Designing a nanobody against a SurA N-terminal domain-containing protein

The target is a SurA N-terminal domain-containing protein from Actinomycetota, possibly a single domain of it: MSAVAVVGALAGCSAKPGVAATVNGQEISTQEVATTISDFEPLSGDIAASAVLNELVLEPIYLKVAEKYDVAVSVDDAKSAIASAFEGQTTIPDSAGTIAIARFELTANKISESTDASAIAEEIAAELKAASISVNPRFGTFDPETASVTSVVTSPTTPAWQFATATPTATATPTQ

The starting binder is a nanobody: EVQLVESGGGLVQAGGSLRLSCVASGIKFISVTMAWYRQPPGNERDWVATIRPLSTSYADSVKGRFTVSRDNAKNTLYLQMNSLEPEDTATYYCWDFFFDIWGQGTLVTVSS

The predicted pose of the binder on its target:
């Protein structure tokens, strides 16, 4: 007798190939996440996909409310901030994900300095509660209470502080 | 390269106060989500407080006594520590969520 498949998550139908998340019907691709990770590598080394995805998920919600209150940072200002941050690098990134991250970071700072900060925060919380957000479980889970994507940490034998330039260790020869 | 540098630690009597600073350098804009952790002597690194764009959160052991804040113009994260207890003795680290980087730490010693 075959076992019956366990009832899976009803995470909506956003587990399409190549989709990392959806936010109110807008897709965030796994390639966008990967490109963004690669873009930031010269500044800090390897950043976590869940950290990138967390900000890409929040960005459209923050921008929607920030635009209403005239505190949204423009794409052009985000591009200028990226150029400043990458000064001295051989390539200045212009990917959609990297622009969205910079725009999110700058807009969130502008919100925190606004006299409307409390009202904006209430509207963003309401928008997050009302939003249809789906995250590919490969990247983590979205928790609307903390407004964050949290990763599943899968570190087999290497502590997080020793992440990763390690070469494979030799295996011991088995006795016969 | 993005770096974090903590300062403001030192020796303080129980019941006293300190303010820690964490300055971000090597970047012209600051990450909106950052945290403070601490490592007591001989123990694991423990979460203390997180600042997010629209919220702050605290470990139960510091709630009401510690306040996290930031000054975006100075790229600086702060931890105001009041009503200090000997159990607060630790090396305090700041952490940047997006870049996943840590500072070198600043030692706080609370004497009875």
């Amino acid at each position: 007798m075959s076992a019956v498949a366990v009832v899976g998550a009803l995470a909506g139908c956003s587990a399409k190939p190549g989709v990392a998340a959806t936010v109110n019907g807008q897709e965030i691709s796994t390639q966008e996440v990967a490109t963004t990770i690669s873009d930031f590598e010269p500044l800090s080394g390897d950043i976590a996909a869940s950290a990138v995805l967390n900000e890409l998920v929040l960005e459209p919600i923050y921008l929607k409310v920030a635009e209403k209150y005239d505190v949204a940072v423009s794409v052009d200002d985000a591009k200028s901030a990226i150029a400043s941050a990458f000064e001295g690098q051989t390539t200045i990134p212009d990917s959609a994900g990297t622009i969205a991250i910079a725009r999110f970071e700058l807009t969130a700072n502008k919100i925190s300095e606004s006299t409307d900060a409390s009202a904006i925060a209430e509207e963003i919380a309401a928008e997050l509660k009302a939003a249809s957000i789906s995250v590919n479980p490969r990247f983590g889970t979205f928790d609307p209470e903390t407004a964050s994507v949290t990763s599943v940490v899968t570190s087999p034998t290497t502590p997080a502080w020793q992440f990763a330039t390690a070469t494979p260790t030799a295996t011991a020869t088995p006795t016969q | 390269e993005v770096q974090l540098v903590e300062s403001g630690g030192g020796l303080v009597q129980a019941g006293g106060s300190l303010r820690l600073s964490c300055v971000a350098s090597g970047i012209k804009f600051i990450s909106v989500t950052m945290a403070w952790y601490r490592q007591p002597p001989g123990n694991e690194r423990d979460w203390v407080a997180t600042i997010r764009p629209l919220s702050t959160s605290y470990a139960d052991s510091v709630k009401g006594r510690f306040t996290v804040s930031r000054d975006n113009a100075k790229n600086t994260l702060y931890l105001q520590m009041n009503s200090l207890e000997p159990e607060d003795t630790a090396t305090y680290y700041c952490w940047d969520f997006f870049f996943d980087i840590w500072g070198q730490g600043t030692l706080v010693t609370v004497s009875s």

The site is mostly helical. The nanobody's CDR3 loop lies against a largely nonpolar patch that includes the target's Phe40, Ile47, Ala51, Val52 and Ile101. CDR1 runs past the target's Ala81, Ala85 and Glu105, and CDR2 reaches its Tyr62, Ala121 and Ile124. Residues are numbered sequentially along each chain, without an antibody numbering scheme.

Every structure and outcome here is computed, from predicted models judged at the interface, and none is measured. Each step edits the best design so far, called the template, and is compared with it.

1. What happens when the binder's isoleucine 27, in CDR1, is changed to tryptophan? The edit is predicted to stabilize the complex. Ile27 touches only the target's Ala85, whereas Trp27, in a shifted pose, keeps that contact and also reaches Phe40 and Leu43. The broad ring probably covers nonpolar surface that the shorter side chain leaves open. This design becomes the template.

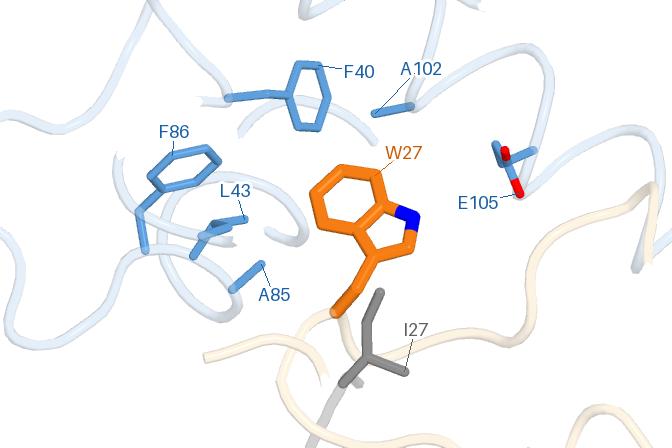
Isoleucine 27 to tryptophan, with the old side chain in gray, the new one in orange and target residues, including Phe40, Leu43 and Ala85, in blue. The close-ups each come from a single predicted structure, whose polar contacts are dashed; only those that persist from model to model count as bonds in the text.

2. Does changing isoleucine 30 to proline, further along CDR1, make a difference? Predicted binding is about the same. Ile30 only grazes the target's Glu105 and Asn109, while Pro30 rests against Asn109. As the pose shifts, the binder's Val2 gains contact with the target's Ser44 and its Val32 loses contact with Ala108, so gains and losses may cancel. The template keeps Ile30.

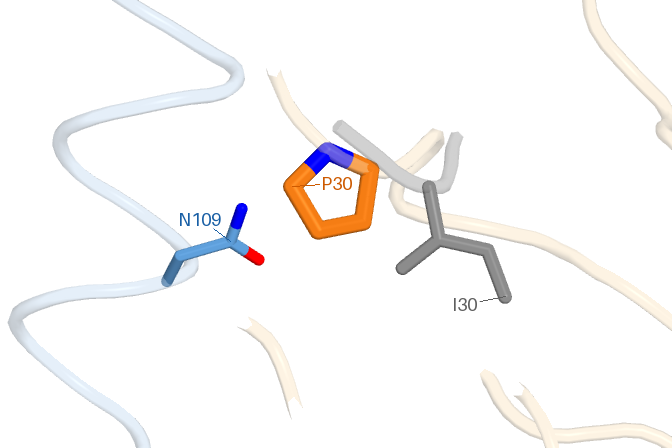
Isoleucine 30 to proline, beside the target's Asn109.

3. How does the same loop respond to changing valine 32 to proline? The design is more likely to bind, by the model. Val32 lies against the target's Phe104, Glu105 and Ala108, and Pro32 keeps only the last two. However, the binder's Ile30 gains a backbone hydrogen bond to the target's Asn109. Proline restricts the backbone, so it may hold CDR1 in a shape that suits this helix. Pro32 joins Trp27 in the template.

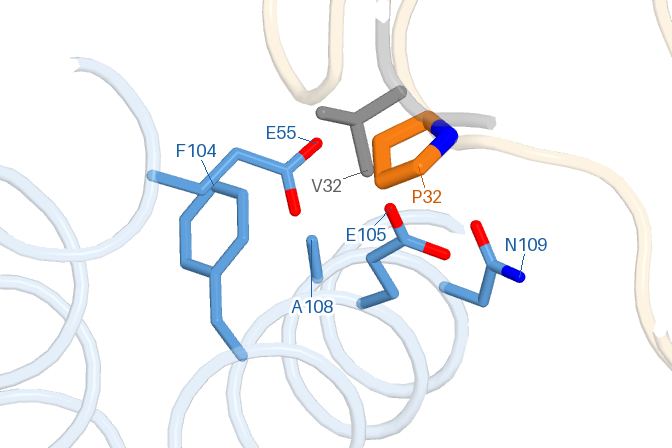
Valine 32 to proline, near the target's Phe104, Glu105, Ala108 and Asn109.

4. What follows from changing lysine 28 to threonine in CDR1? Predicted binding is essentially unchanged. Both residues touch the target's Ser84 and Ala85, and threonine adds a hydrogen bond to the backbone of Ala81. Elsewhere, CDR2 trades contact with the target's Phe163 for Val149 and Thr150, and the binder's Phe97 leaves the target's Asn54. A new hydrogen bond need not bring a net gain when the whole pose adjusts, and Lys28 stays.

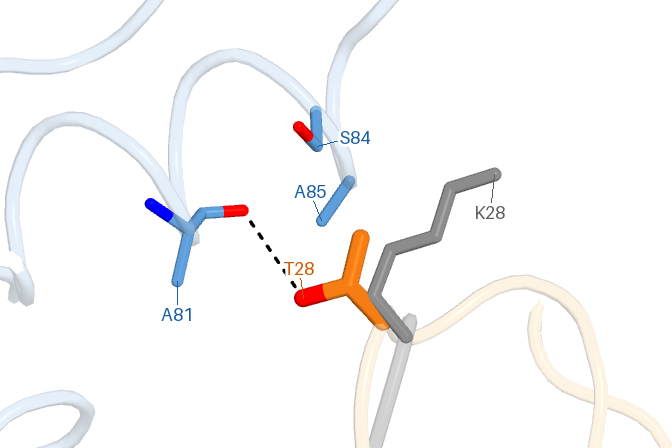
Lysine 28 to threonine, with the target's Ala81, Ser84 and Ala85.

5. Turning to CDR3, what is the effect of changing phenylalanine 98 to asparagine? Predicted binding is far weaker. Phe98 sits among the target's Phe40, Ile47, Ala51, Val52, Glu55 and Ile101. With Asn98 the model cannot place the binder reliably, so there are no new contacts to read. A small polar amide is presumably a poor substitute for a ring in this mostly nonpolar pocket. The edit is dropped.

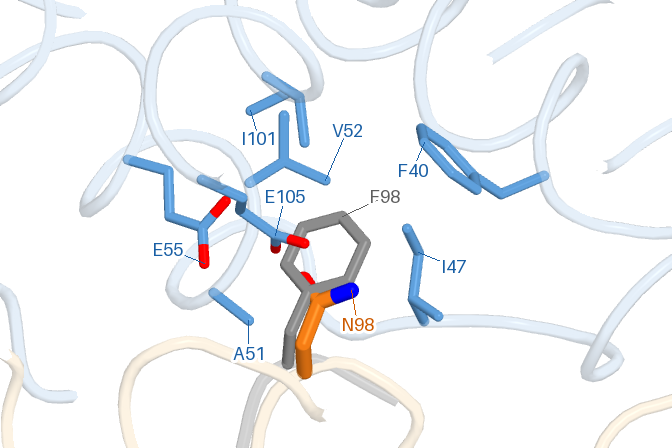
Phenylalanine 98 to asparagine, with the variant laid onto the template's pose among the target's Phe40, Ile47, Val52 and Ile101.

6. And next door, what comes of changing phenylalanine 99 to tryptophan? This is predicted to destabilize the complex. Phe99 lies on the target's Phe40 and Ser44, and Trp99 extends that to Leu43 and Ile47. Meanwhile the binder's Thr50 and Arg52 lose the target's Phe163, though that also happens in step 4 at no net cost. The contacts do not clearly explain the result, but the larger ring may fit only by displacing the binder. Phe99 remains.

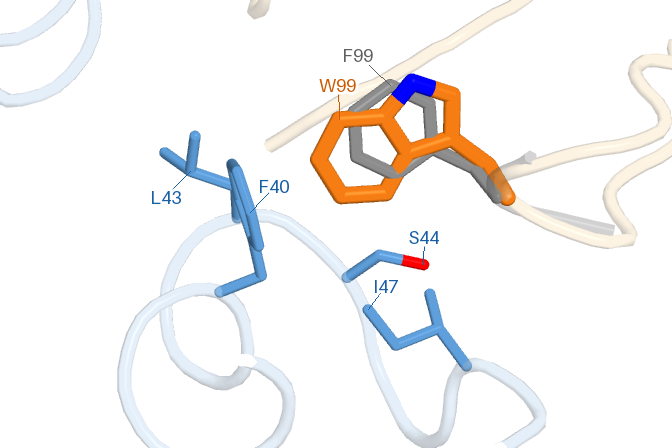
Phenylalanine 99 to tryptophan, next to the target's Phe40, Leu43, Ser44 and Ile47.

7. Back in CDR1, how does the design fare on changing proline 32 to leucine? It is much less likely to bind, by the model. Leu32 retains the target's Glu105 and Ala108 and adds Phe104, but the backbone hydrogen bond from the binder's Ile30 to the target's Asn109 disappears. CDR2 also moves from the target's Phe163 toward Thr150. This reverses the local trade of step 3 and suggests that loop shape matters more than reaching Phe104. The template keeps Pro32.

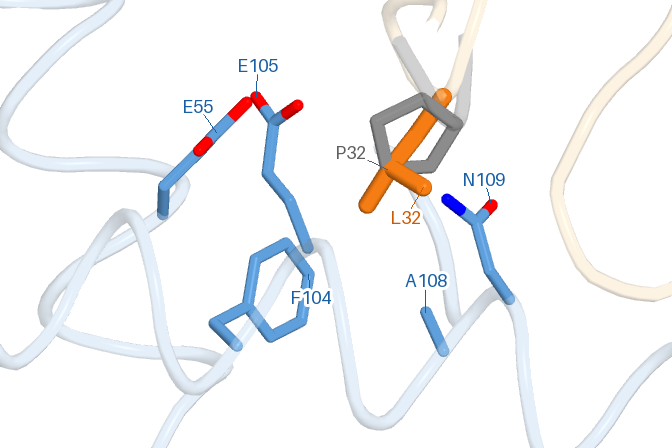
Proline 32 to leucine, near the target's Phe104, Glu105, Ala108 and Asn109.

8. What does reversing a charge do, by changing lysine 28 to aspartate? The edit is predicted to destabilize the complex severely. Lys28 rests on the target's Ser84 and Ala85, but Asp28 has no consistent contact and the binder adopts a different pose. Since threonine is tolerated, losing the positive charge is unlikely to be the cause. More plausibly, a negative charge is unwelcome near the target's Glu87, which forms a salt bridge with Lys28 in the starting design. The template is unchanged.

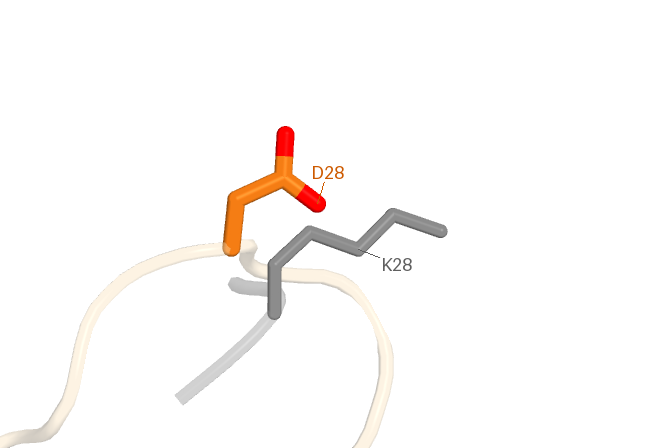
Lysine 28 to aspartate, with the old binder laid onto the new pose and no target residue close enough to draw.

9. Does it matter if the edit is isoleucine 30 to phenylalanine? Predicted binding hardly moves. The backbone hydrogen bond from Ile30 to the target's Asn109 gives way to a glancing contact, and the binder's Lys28, Phe29 and Thr50 lose touch with the target's Ser84, Glu105 and Phe163, respectively. The contacts do not explain why this costs so little, and they show that the Asn109 bond cannot be the whole story in steps 3 and 7. Ile30 stays.

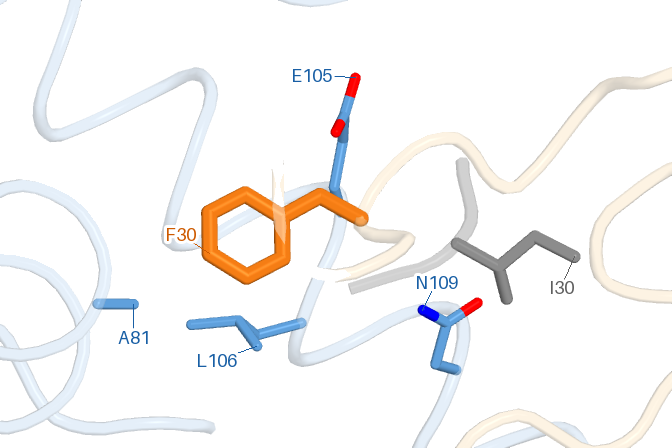
Isoleucine 30 to phenylalanine, with the old binder laid onto the new pose near the target's Glu105, Leu106 and Asn109.

10. What about changing phenylalanine 98 to leucine, which is also nonpolar? Predicted binding is much weaker. Leu98 still meets the target's Ala51, Val52 and Glu55 but no longer reaches Phe40, Ile47 or Ile101. A new hydrogen bond from the binder's Asn72 to the backbone of the target's Asn109 does not make up the difference. Together with step 5, this suggests that the pocket needs the size and shape of the ring as well as its nonpolar character. Phe98 is retained.

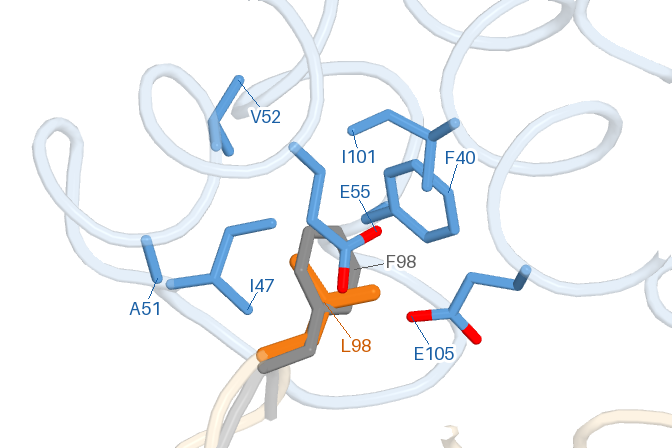
Phenylalanine 98 to leucine, among the target's Phe40, Ile47, Ala51, Val52, Glu55 and Ile101.

11. What happens when isoleucine 30 to valine, proline 32 to glutamate and phenylalanine 97 to leucine come together? The design is far less likely to bind, by the model, which finds no dependable pose. In the template, Ile30 bonds to the target's Asn109, Pro32 lies on Glu105 and Ala108, and Phe97 in CDR3 touches Ala51, Asn54 and Trp161. Glu32 could be repelled by the target's Glu105, and Leu97 offers less surface than a ring, but the blame cannot be assigned to one edit. None is kept.

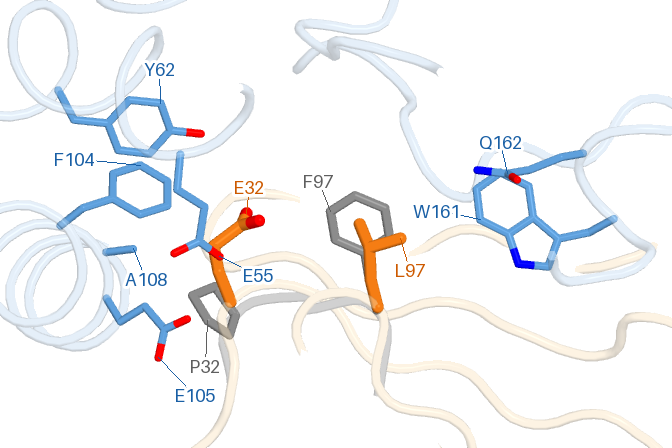
Proline 32 to glutamate and phenylalanine 97 to leucine, with target residues including Glu55, Glu105, Ala108 and Trp161.

12. How does CDR3 take the change of phenylalanine 99 to leucine? It is predicted to destabilize the complex. Leu99 keeps the target's Ser44 but loses Phe40, removing a contact between aromatic rings. The binder's Ile101 picks up the target's Ser44, while its Lys28 slips off Ala85 and CDR2 leaves Phe163. With both a larger and a smaller replacement faring worse, phenylalanine appears to be the best fit of those tried, and it stays.

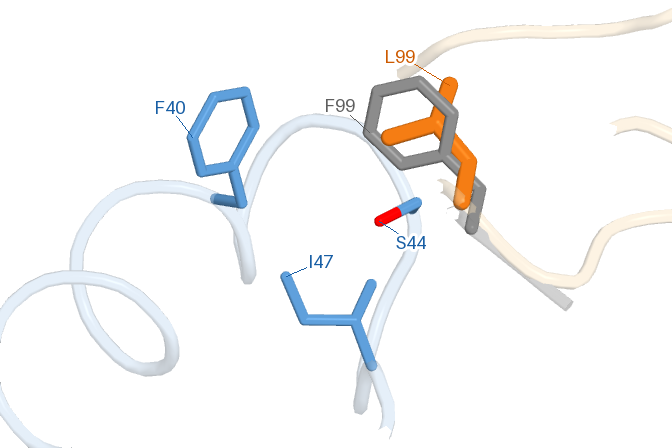
Phenylalanine 99 to leucine, beside the target's Phe40, Ser44 and Ile47.

13. What results from combining lysine 28 to threonine, isoleucine 30 to proline and serine 31 to lysine in CDR1? Predicted binding is stronger. Ser31 only brushes the target's Glu105, whereas Lys31 lies against it and forms a salt bridge. Pro30 keeps the backbone hydrogen bond to the target's Asn109 and also rests on it, and Thr28 holds Ala85 but not Ser84. The binder's Trp27 gains the target's Phe86 while losing a hydrogen bond to Glu105, and Pro32 leaves Ala108. The salt bridge is an attractive explanation, since the other edits made little difference in steps 2 and 4, but Lys31 is never tested alone. All three enter the template.

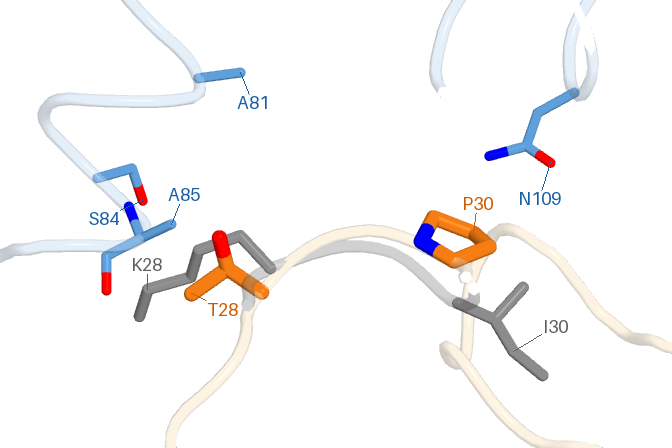
Lysine 28 to threonine and isoleucine 30 to proline, with the target's Ala81, Ser84, Ala85 and Asn109.

14. What is the joint effect of proline 30 to threonine, proline 32 to asparagine and, in CDR3, tryptophan 95 to tyrosine? The set is predicted to destabilize the complex greatly. Asn32 hydrogen bonds with the target's Glu105, but Thr30 loses the backbone bond to Asn109. The binder's Trp27 leaves the target's Phe86, and Lys31 no longer lies against Glu105. Neither Trp95 nor Tyr95 has a lasting target contact. Removing both prolines may loosen CDR1, although an indirect effect of Tyr95 cannot be excluded. The template stands.

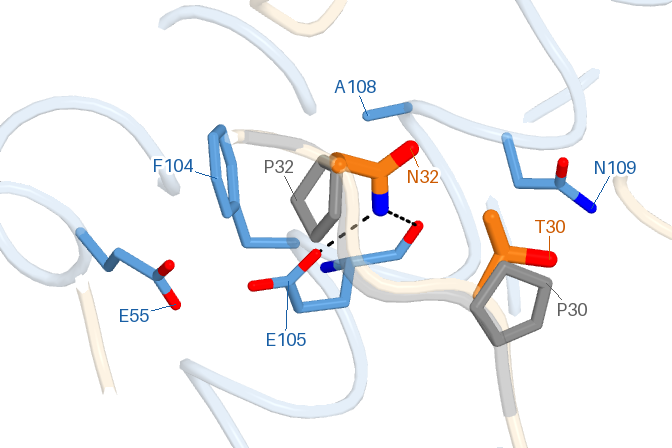
Proline 32 to asparagine and proline 30 to threonine, near the target's Glu105, Ala108 and Asn109.

15. And what of proline 30 to arginine and proline 32 to isoleucine, again with tryptophan 95 to tyrosine? Predicted binding is far weaker. Ile32 touches the target's Glu105 as proline does, but Arg30 only skims Asn109 and Tyr95 only skims Phe163. The binder's Lys31 loses its salt bridge to the target's Glu105, even as Trp27 regains a hydrogen bond there. A disturbed CDR1 is again plausible, but the edits cannot be separated, and all are discarded.

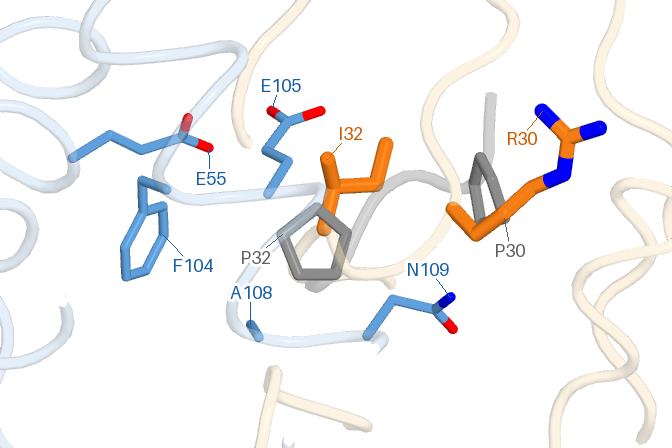
Proline 32 to isoleucine and proline 30 to arginine, near the target's Glu105, Ala108 and Asn109.

16. What does changing proline 32 to valine, the starting residue, do in this template? The design is less likely to bind, by the model. Both residues touch the target's Glu105, so the visible differences lie elsewhere: the binder's Lys31 no longer rests on Glu105, and its Asn72 no longer rests on the target's Glu113. This single edit supports the idea that proline helps by positioning its neighbors. Pro32 is kept.

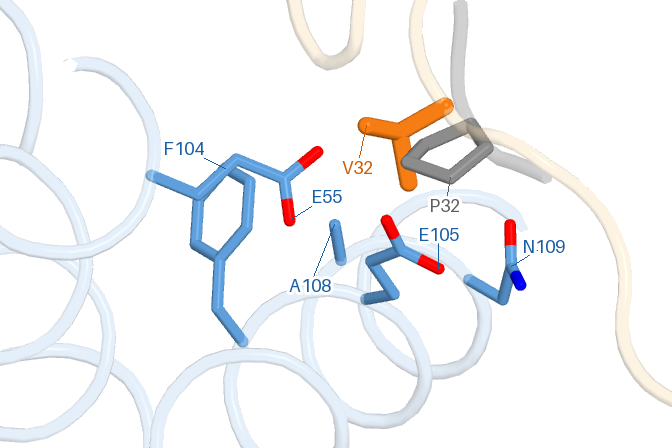
Proline 32 to valine, with the target's Phe104, Glu105, Ala108 and Asn109.

17. Over in CDR2, what follows from changing leucine 54 to glycine? The edit is predicted to destabilize the complex sharply. Leu54 nestles among the target's Tyr62, Ala121 and Ile124, whereas Gly54, with no side chain, makes no stable contact. The likely cost is an uncovered nonpolar patch, perhaps along with a more flexible loop. Leu54 stays.

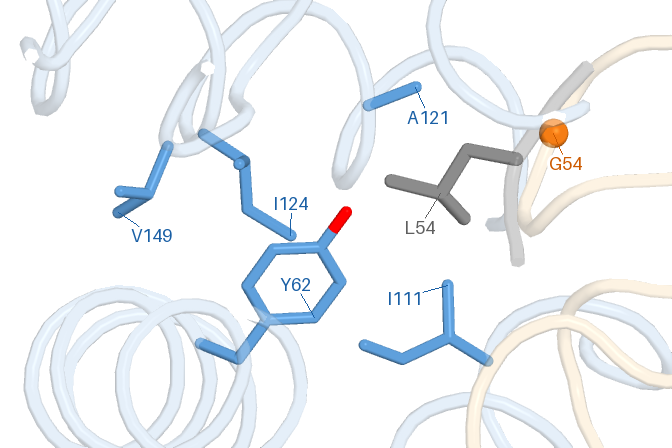
Leucine 54 to glycine, near the target's Tyr62, Ala121 and Ile124.

The best design is the template from step 13, carrying Trp27, Thr28, Pro30, Lys31 and Pro32, all in CDR1. Its predicted binding is far stronger than that of the starting design, and its interface is modelled with confidence. Its sequence is: EVQLVESGGGLVQAGGSLRLSCVASGWTFPKPTMAWYRQPPGNERDWVATIRPLSTSYADSVKGRFTVSRDNAKNTLYLQMNSLEPEDTATYYCWDFFFDIWGQGTLVTVSS

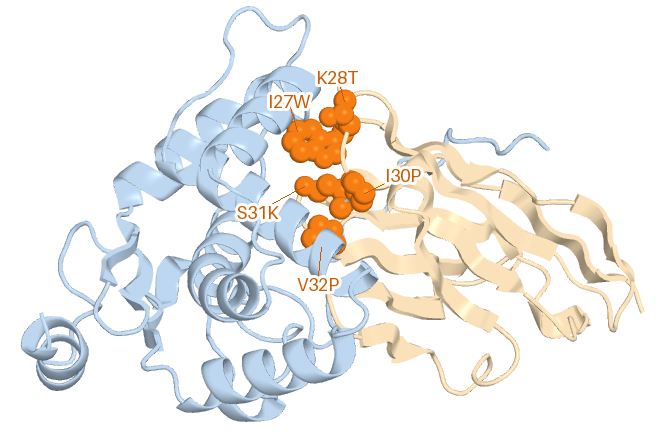
The whole final complex, with the target in pale blue, the binder in pale orange and the side chains that differ from the start as orange spheres.

So what does this target want from a binder? The predictions favor well-fitted nonpolar side chains: Phe98 in the pocket lined by the target's Phe40, Ile47, Val52 and Ile101, Phe99 beside its Phe40, Trp27 across its Phe40, Leu43, Ala85 and Phe86, and Leu54 against its Tyr62 and Ile124. Along the helix bearing the target's Glu105 and Asn109, they favor proline at binder position 32 and, as part of a combination, Lys31 paired with Glu105. Binder position 28 accepts lysine or threonine, and position 30 accepts isoleucine, proline or phenylalanine.

The predictions disfavor shrinking the side chains at binder positions 54, 98 and 99, enlarging Phe99, placing aspartate at 28 and replacing Pro32. Extra contacts at an edited residue are no guarantee of stronger predicted binding, so judge each edit by what happens across the whole interface.